# Editing an antibody Fv against an HTH marR-type domain-containing protein

Target, an HTH marR-type domain-containing protein: MDDEIVELVIRFVHDLRMLSQRHPKYVMYGQGKIIRLLDQHPGVSQRELAELAALKPASLTETIERMERDGLVERQRDQQDRRIIRVKLTTLGQKRSQQLAKEHQRFQQALLNSLSVEEKQTLIQICQKLNTNLQALIERGIQK

Starting Fv, numbered sequentially along each chain: VH: EVQLVESGGGLVQPGGSLRLSCAASGFFFSSYFMSWVRQAPGKGLEWVSVIHPSGSTYYADSVKGRFTISRHNSKNTLYLQMNSLRAEDTAVYYCARGPTHFDVWGQGTTVTVSS VL: DIVMTQSPSFLSASVGDRVTITCRASQGVNNYLLAWYQQKPGKAPKLLIYAASKLHSGVPSRFSGSGSGTEFTLTISSLQPEDFATYYCQQSYGRTGITFGQGTKLEIK

Structure prediction before any mutation:
């Protein structure tokens, strides 16, 4: 049973990532995640954005540079500490974010439509417990 | 059903110490920037400290060297260790979520520093 | 630090009124880092507006924000009974430059 649970979760996450890569309209990863975070946190620093996205600073920098070339984001140095680079969506980026939000909402409805309210609440609790356990393993490593 | 619940407030003498806790639920605590914000009686809001998902910490000048923010991700708990307390530290202390603006707040816990 | 000064500090108004609260910064502020909060007595603040003009999820559309540079406004288009509270603006810069206005108390006339 434990092996089955872990295997199913790993496979689910893998399939979700593959869907995201093939169909960018289901934007839960990569550039689409960054657009959503910037919509929620406009003007956040590039380093803070990397932390929110759980990306290495260099990986985020490459993505932001690409998005800037595509006209989706703008970068600006902080007014008081010029070592800090702040990022915001452009008008085009905001428009893209609105489109992605609609597509994401449709995806969520399709994925979760068969679940009752109780099942959704239980799933949230289960995921929180698993995250807590994983944080403990990260902090001290796996012990017997 | 995102919640933040502070505890650990109380009455303490100047120069004393107190540790505040903030229990988080309903979200992946480990992924969020967490702050303490305080409000002296009859006064406005004052930002105190932040801890990043990476563990990086920053402090307002008024508390630097005396207060220590920390987090325990496996317990979904944010802490504020307050040392060398002064009368001007008397306030309601809120924990709050976010890097640049605070979208979730706890109910607050009251710290009174008095002789 | 950037000092945020709100005006008026106190405002008396009736249900249905249009209300404007102003927040003035001592230096230019990044619009994307400007927020507004509502606080009722004995309660924690609640986020209303971020990025100067973006409405936080679940906030009624009668609230709006505008402004740039050194002057920002919060507007309530038609006051409701639940809107009587204290309102704060907030800005940030650098890593530790988070400051709030002194507050505007909005009371029933």
């Amino acid at each position: 049973m434990d092996d089955e649970i872990v295997e199913l979760v790993i496979r689910f996450v893998h399939d979700l990532r593959m869907l995201s890569q093939r169909h960018p309209k289901y934007v839960m990863y990569g550039q689409g995640k960054i657009i959503r975070l910037l919509d929620q946190h406009p003007g956040v620093s590039q380093r803070e954005l990397a932390e929110l996205a759980a990306l290495k600073p260099a990986s985020l920098t490459e993505t932001i540079e690409r998005m800037e070339r595509d006209g989706l984001v703008e970068r600006q140095r902080d007014q008081q500490d010029r070592r800090i680079i702040r990022v915001k969506l452009t008008t085009l980026g905001q428009k893209r974010s609105q489109q992605l939000a609609k597509e994401h909402q449709r995806f969520q409805q399709a994925l979760l439509n068969s679940l009752s309210v109780e099942e959704k609440q239980t799933l949230i609790q289960i995921c929180q417990k698993l995250n807590t356990n994983l944080q403990a393993l990260i902090e001290r490593g796996i012990q017997k | 059903e995102v919640q933040l619940v502070e505890s650990g407030g109380g009455l303490v003498q100047p120069g004393g110490s107190l540790r505040l806790s903030c229990a988080a639920s309903g979200f992946f605590f480990s992924s969020y920037f967490m702050s303490w914000v305080r409000q002296a009686p009859g006064k406005g809001l004052e930002w105190v400290s932040v801890i990043h998902p990476s563990g990086s910490t920053y402090y307002a000048d008024s508390v630097k060297g005396r207060f220590t923010i920390s987090r325990h991700n496996s317990k979904n708990t944010l802490y504020l260790q307050m040392n060398s307390l002064r009368a001007e530290d008397t306030a309601v202390y809120y924990c709050a979520r976010g890097p640049t603006h605070f979208d979730v707040w706890g109910q607050g816990t009251t710290v009174t520093v008095s002789s | 630090d950037i000092v945020m000064t709100q005006s008026p500090s106190f405002l008396s108004a009736s249900v249905g009124d249009r209300v404007t609260i102003t927040c003035r910064a001592s230096q230019g502020v990044n619009n994307y880092l400007l927020a507004w909060y509502q606080q009722k007595p004995g309660k924690a603040p609640k986020l209303l507006i971020y990025a100067a003009s973006k409405l936080h999820s679940g906030v009624p559309s009668r609230f709006s924000g505008s402004g740039s540079g050194t002057e920002f406004t919060l507007t309530i288009s038609s006051l409701q009974p639940e809107d009587f509270a204290t309102y704060y603006c907030q800005q940030s810069y650098g890593r530790t430059g988070i400051t709030f206005g002194q507050g505007t108390k909005l009371e029933i006339k």

All structures and binding changes here are computed predictions, not laboratory measurements.

## Light-chain Leu33 to tyrosine

Tyrosine in place of light-chain Leu33 comes out far behind the starting design, our first reference, in the prediction. The leucine rests against target Gly43 and Arg86. A larger ring may not fit there, though the variant yields no reliable binding geometry to inspect.

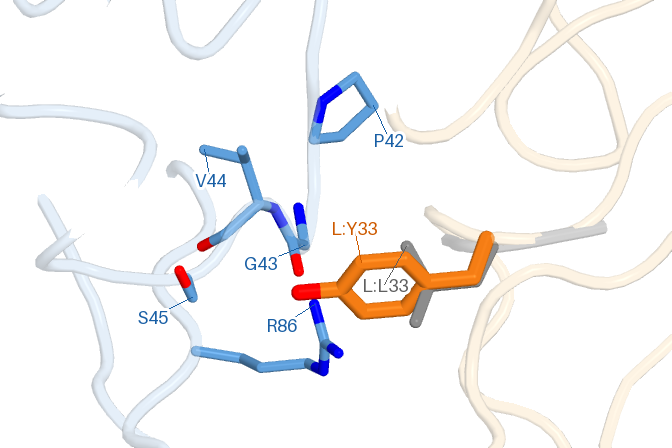
Tyrosine (orange) in place of light-chain Leu33 (gray), overlaid on the reference pose, with target Pro42, Gly43, Val44, Ser45 and Arg86 in blue. The close-ups each come from a single predicted structure, whose polar contacts are dashed; the text follows the consensus of the predictions, so the two can differ.

## Light-chain Tyr32 and Gly94 to aspartate

Aspartates in place of light-chain Tyr32 and Gly94 are predicted to destabilize the complex. Position 32 trades a hydrogen bond to target Lys88 for a salt bridge. Position 94 loses its backbone hydrogen bonds to target Asp78 and Arg86, and heavy-chain Asn73 no longer touches target Gln135. These losses may outweigh the new charge pair, but the edits cannot be judged separately.

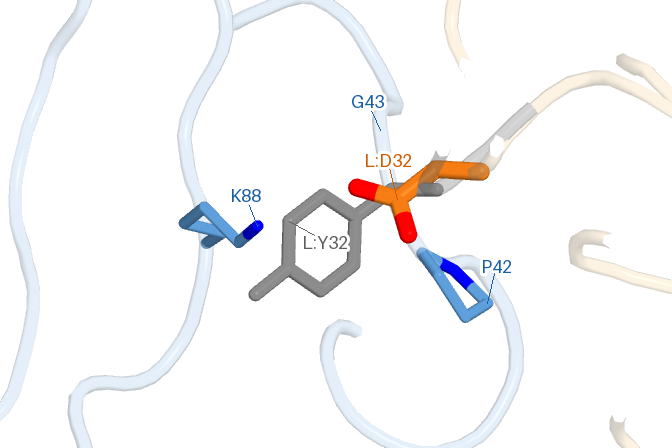
Aspartate in place of light-chain Tyr32, with target Pro42, Gly43 and Lys88.

## Heavy-chain Phe33 to glycine

With glycine in place of heavy-chain Phe33, the variant falls far behind in the prediction. The ring lies against target Glu48, Glu51 and Leu52, and without it the Fv cannot be placed with confidence. Glycine has no side chain, so it probably leaves this helical surface uncovered.

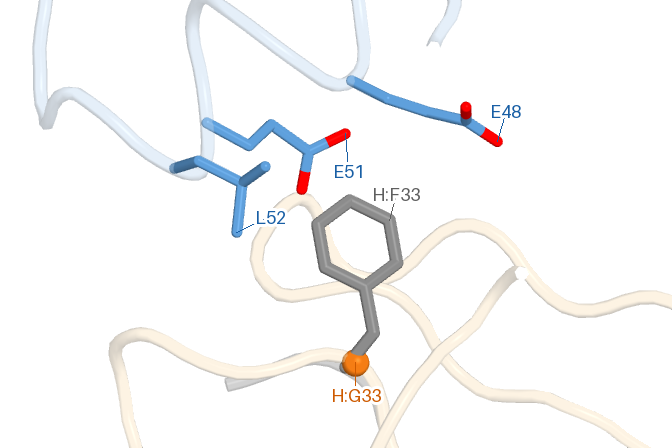
Glycine in place of heavy-chain Phe33, overlaid on the reference pose beside target Glu48, Glu51 and Leu52.

## Light-chain Asn30 to leucine and Tyr93 to glutamine

Leucine in place of light-chain Asn30, with glutamine in place of light-chain Tyr93, is predicted to destabilize the complex greatly. Both original residues hold one target loop: Asn30 by a backbone hydrogen bond to Gln79, Tyr93 by leaning on Gln80. The variant's pose is uncertain, and either edit could be responsible.

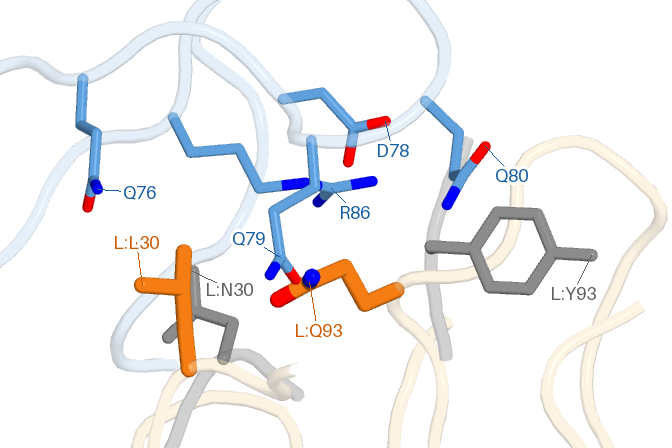
Light-chain Leu30 and Gln93, overlaid on the reference pose near target Asp78, Gln79 and Gln80.

## Light-chain Lys54 to arginine

Arginine in place of light-chain Lys54 comes out about level in the prediction and is not kept. It preserves the salt bridge to target Asp39, bonds to that residue's backbone and touches target Pro42. Elsewhere, heavy-chain Gly26 loses its backbone hydrogen bond to target Gln128. Either positive side chain appears to suit this site.

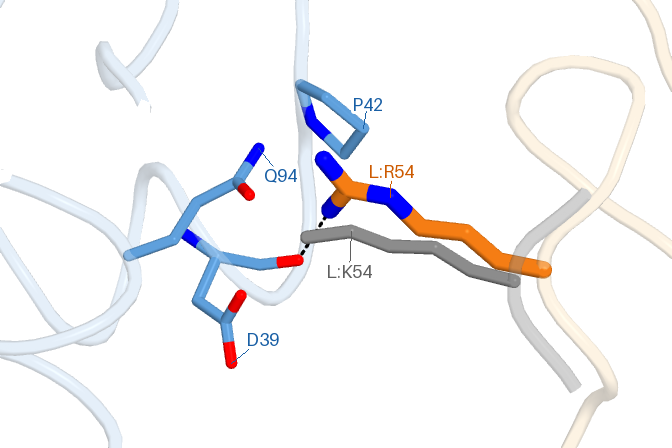
Arginine in place of light-chain Lys54, with target Asp39, Pro42 and Gln94.

## Heavy-chain Pro53 to glycine and light-chain Asn30 to methionine

A variant with glycine in place of heavy-chain Pro53 and methionine in place of light-chain Asn30 comes out behind in the prediction. Glycine gives up most of proline's contact with target Glu51. Methionine lies along target Gln76, Asp78 and Gln79, but the backbone bond to Gln79 disappears.

Light-chain Gln27 also loses its hydrogen bond to target Gln80, while light-chain Tyr32 switches its bond from target Lys88 to Gln76 and gains contact with Gly43. The new contacts apparently do not repay the losses.

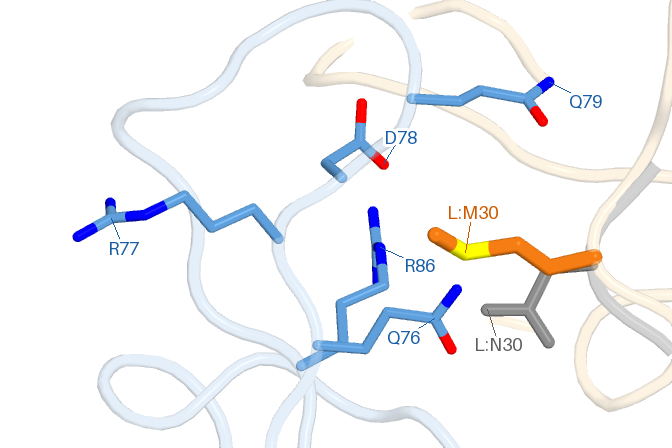
Methionine in place of light-chain Asn30, with target Gln76, Asp78 and Gln79.

## Heavy-chain Phe28 to lysine

Lysine in place of heavy-chain Phe28 is predicted to destabilize the complex severely, and no dependable pose emerges. The phenylalanine covers target Cys127, Gln128 and Asn131. This uncharged stretch of helix plausibly suits a flat ring better than a flexible side chain whose charge is costly to bury.

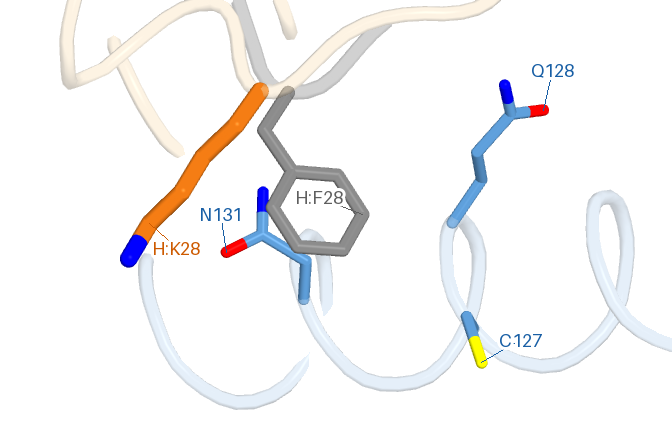
Lysine in place of heavy-chain Phe28, overlaid on the reference pose beside target Cys127, Gln128 and Asn131.

## Light-chain Tyr32 to isoleucine and Leu33 to phenylalanine

Isoleucine in place of light-chain Tyr32 and phenylalanine in place of light-chain Leu33 together come out far behind in the prediction. Isoleucine lacks the ring and hydroxyl with which tyrosine meets target Pro42 and Lys88. Phenylalanine may fit poorly against target Gly43 and Arg86. With the binding geometry unresolved, both explanations remain open.

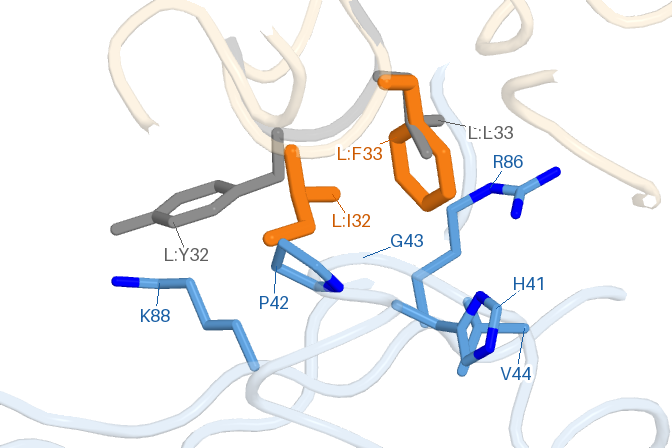
Light-chain Ile32 and Phe33, overlaid on the reference pose near target Pro42, Gly43, Arg86 and Lys88.

## Heavy-chain Phe27 to methionine and Ser30 to histidine

Methionine in place of heavy-chain Phe27, with histidine in place of heavy-chain Ser30, is predicted to stabilize the complex. Position 27 only grazes target Gln128, before and after. Histidine keeps serine's packing and hydrogen bond with target Gln135 and also bonds to Asn131, one helical turn away.

Its longer reach is a plausible cause, although methionine may contribute too. Both edits carry forward, and this variant replaces the starting design as the reference.

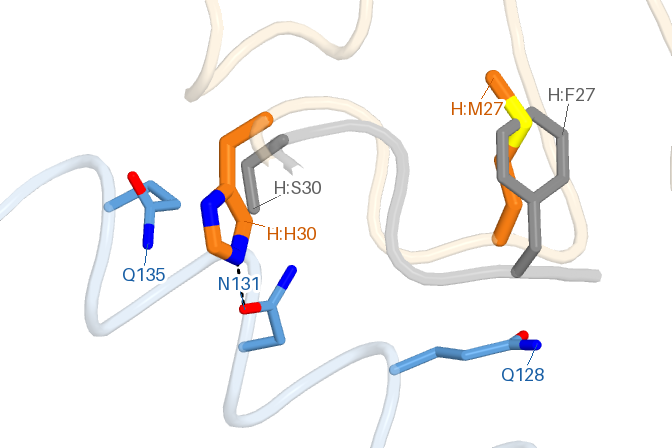
Heavy-chain Met27 and His30, with target Gln128, Asn131 and Gln135.

## Light-chain Gly28 and Lys54 to leucine

Leucines in place of light-chain Gly28 and Lys54 put the variant far behind the new reference in the prediction, with no trustworthy pose. Leucine cannot reproduce lysine's salt bridge and hydrogen bond to target Asp39. Replacing glycine may also strain the backbone that bonds to target Gln79. Each edit's share is unknown.

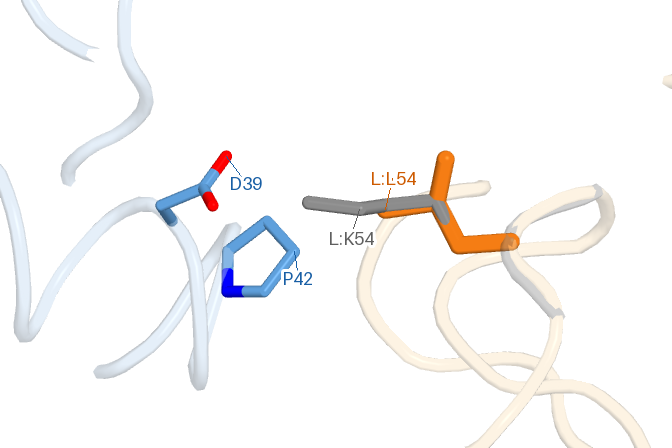
Leucine in place of light-chain Lys54, overlaid on the reference pose beside target Asp39 and Pro42.

## Light-chain Tyr32 to glutamate

Glutamate in place of light-chain Tyr32 comes out ahead in the prediction and joins the reference. In the preceding reference, tyrosine merely rests against target Pro42 and Lys88. Glutamate keeps those contacts, adds target Gly43 and forms a salt bridge with Lys88. Light-chain Tyr50 also gains a hydrogen bond to the backbone of target Asp39.

Charge pairing probably helps. Aspartate made the same bridge earlier, so that variant's setback may reflect its companion edit at light-chain Gly94, or aspartate's shorter reach.

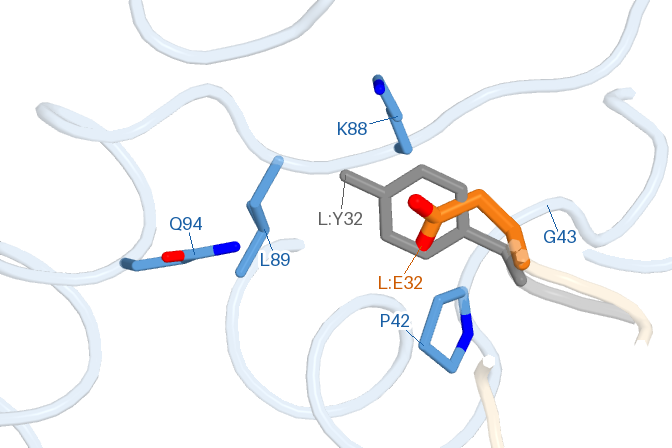
Glutamate in place of light-chain Tyr32, with target Pro42, Gly43 and Lys88.

## Light-chain Leu33 to lysine and Tyr93 to arginine

Lysine in place of light-chain Leu33 and arginine in place of light-chain Tyr93 are predicted to destabilize the complex sharply. In the reference, leucine meets target Gly43 and Arg86, and tyrosine meets target Gln79 and Gln80. Added positive charge could be repelled by Arg86, but the variant's placement is too uncertain to confirm this.

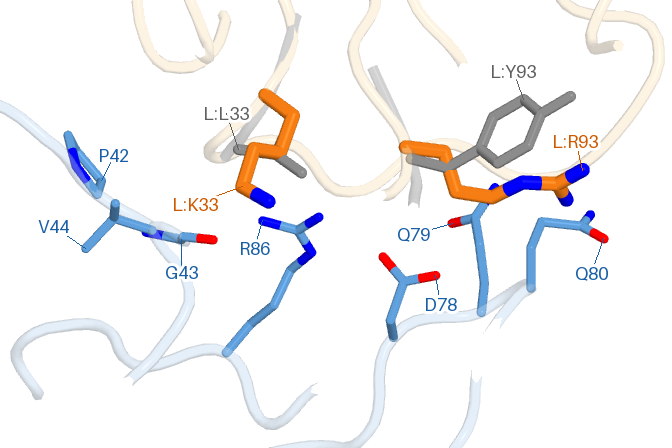
Light-chain Lys33 and Arg93, overlaid on the reference pose near target Gly43, Gln79, Gln80 and Arg86.

## Heavy-chain Phe28 to glycine

With glycine in place of heavy-chain Phe28, the variant comes out behind in the prediction. Packing against target Cys127, Gln128 and Asn131 vanishes, as do hydrogen bonds from heavy-chain His30 to target Asn131 and from light-chain Gly28 to target Gln79. Together with the lysine variant, this suggests that the ring itself matters, perhaps also by steadying other contacts.

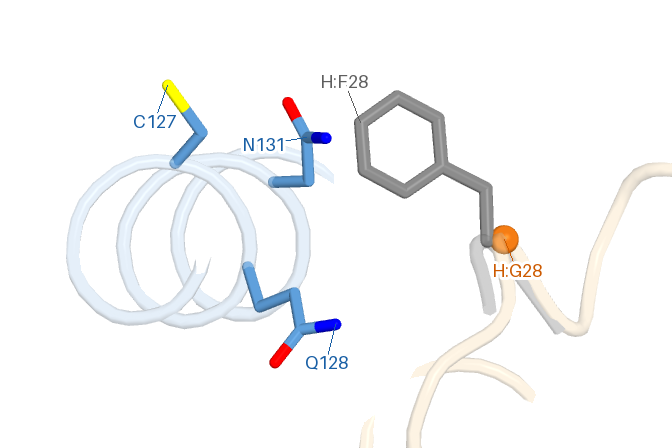
Glycine in place of heavy-chain Phe28, with target Cys127, Gln128 and Asn131.

## Light-chain Val29 to asparagine

Asparagine in place of light-chain Val29 is predicted to destabilize the complex greatly. Valine scarcely reaches target Gln79, whereas asparagine hydrogen-bonds to target Asp78. However, light-chain Gly28 loses its backbone bond to Gln79, and heavy-chain Pro53 and Pro99 lose their packing against target Glu51 and Val44, respectively. Valine may support the shape of its own loop, so a locally attractive bond can come at a wider cost.

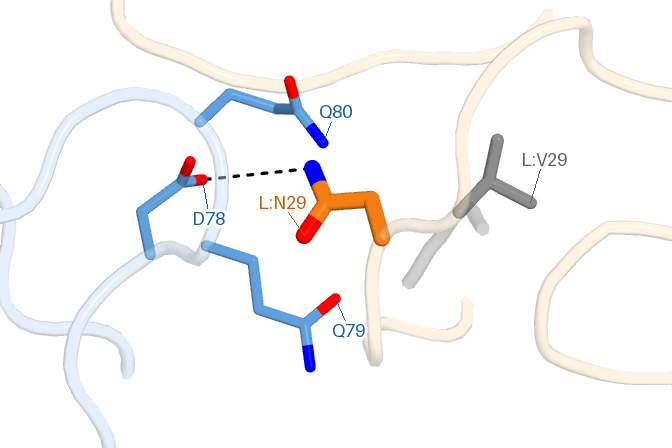
Asparagine in place of light-chain Val29, with target Asp78, Gln79 and Gln80.

## Heavy-chain His30 to serine and light-chain Leu33 to phenylalanine

Serine in place of heavy-chain His30, paired with phenylalanine in place of light-chain Leu33, comes out far behind in the prediction and gives no convincing pose. The reversion removes the histidine that bonds to target Asn131. Since the starting design docks with serine, suspicion falls more on the ring beside target Gly43 and Arg86, though that edit is not tested alone.

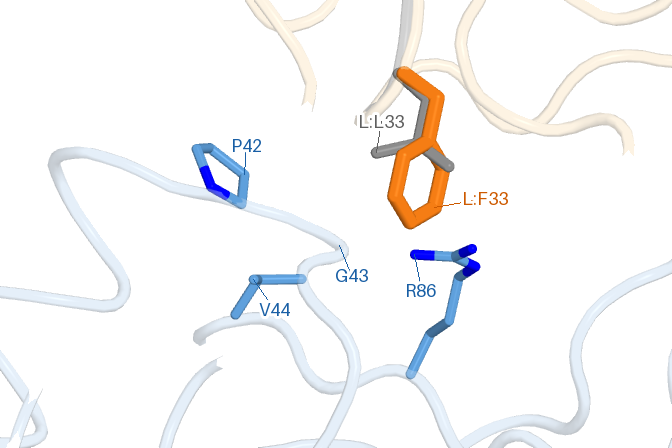
Phenylalanine in place of light-chain Leu33, overlaid on the reference pose beside target Gly43 and Arg86.

## Heavy-chain Ser54 to lysine and light-chain Leu33 to glutamine

Lysine in place of heavy-chain Ser54 and glutamine in place of light-chain Leu33 are predicted to destabilize the complex severely, leaving its geometry in doubt. Serine bonds to target Glu51 through both backbone and side chain, a close fit that lysine might spoil despite its complementary charge. Glutamine puts a polar group where leucine meets target Gly43 and Arg86. Either change could explain the result.

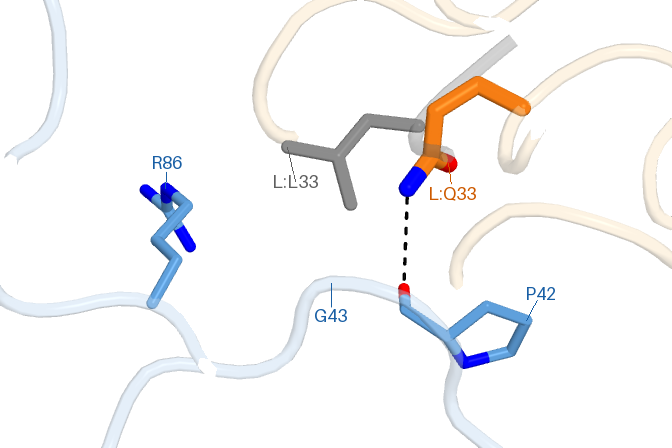
Glutamine in place of light-chain Leu33, with target Pro42, Gly43 and Arg86.

## The final design

The best design carries methionine in place of heavy-chain Phe27, histidine in place of heavy-chain Ser30 and glutamate in place of light-chain Tyr32. It comes out far ahead of the start in the prediction, with moderate confidence in the modelled interface.

Final sequence: VH: EVQLVESGGGLVQPGGSLRLSCAASGMFFHSYFMSWVRQAPGKGLEWVSVIHPSGSTYYADSVKGRFTISRHNSKNTLYLQMNSLRAEDTAVYYCARGPTHFDVWGQGTTVTVSS VL: DIVMTQSPSFLSASVGDRVTITCRASQGVNNELLAWYQQKPGKAPKLLIYAASKLHSGVPSRFSGSGSGTEFTLTISSLQPEDFATYYCQQSYGRTGITFGQGTKLEIK

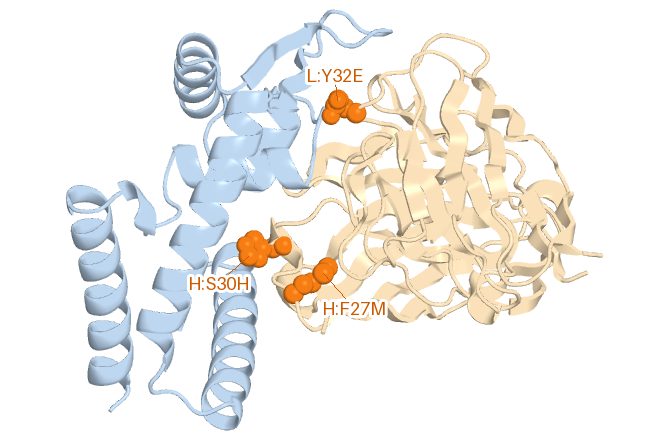
The final complex, with the target pale blue, the binder pale orange and the side chains that differ from the start as orange spheres.

## What this target wants from a binder

On the heavy chain, the predictions favor aromatic rings against the target's helices: Phe28 over target Cys127, Gln128 and Asn131, and Phe33 over target Glu48, Glu51 and Leu52. They also favor heavy-chain His30, introduced alongside Met27, reaching target Asn131. Heavy-chain His52, Pro53 and Ser54 gather around target Glu51, while polar framework residues, left unedited, bond to target Thr132 and Glu139.

On the light chain, they favor complementary charges: glutamate at 32 facing target Lys88, and lysine or arginine at 54 facing target Asp39. Light-chain Leu33 seems best kept as a medium-sized aliphatic residue, since every variant replacing it falls far behind, although only tyrosine is tested alone.

The predictions argue against removing either of those heavy-chain rings, putting asparagine at light-chain 29, or disturbing the backbone bonds from light-chain Gly28, Asn30 and Gly94 to target Asp78, Gln79 and Arg86.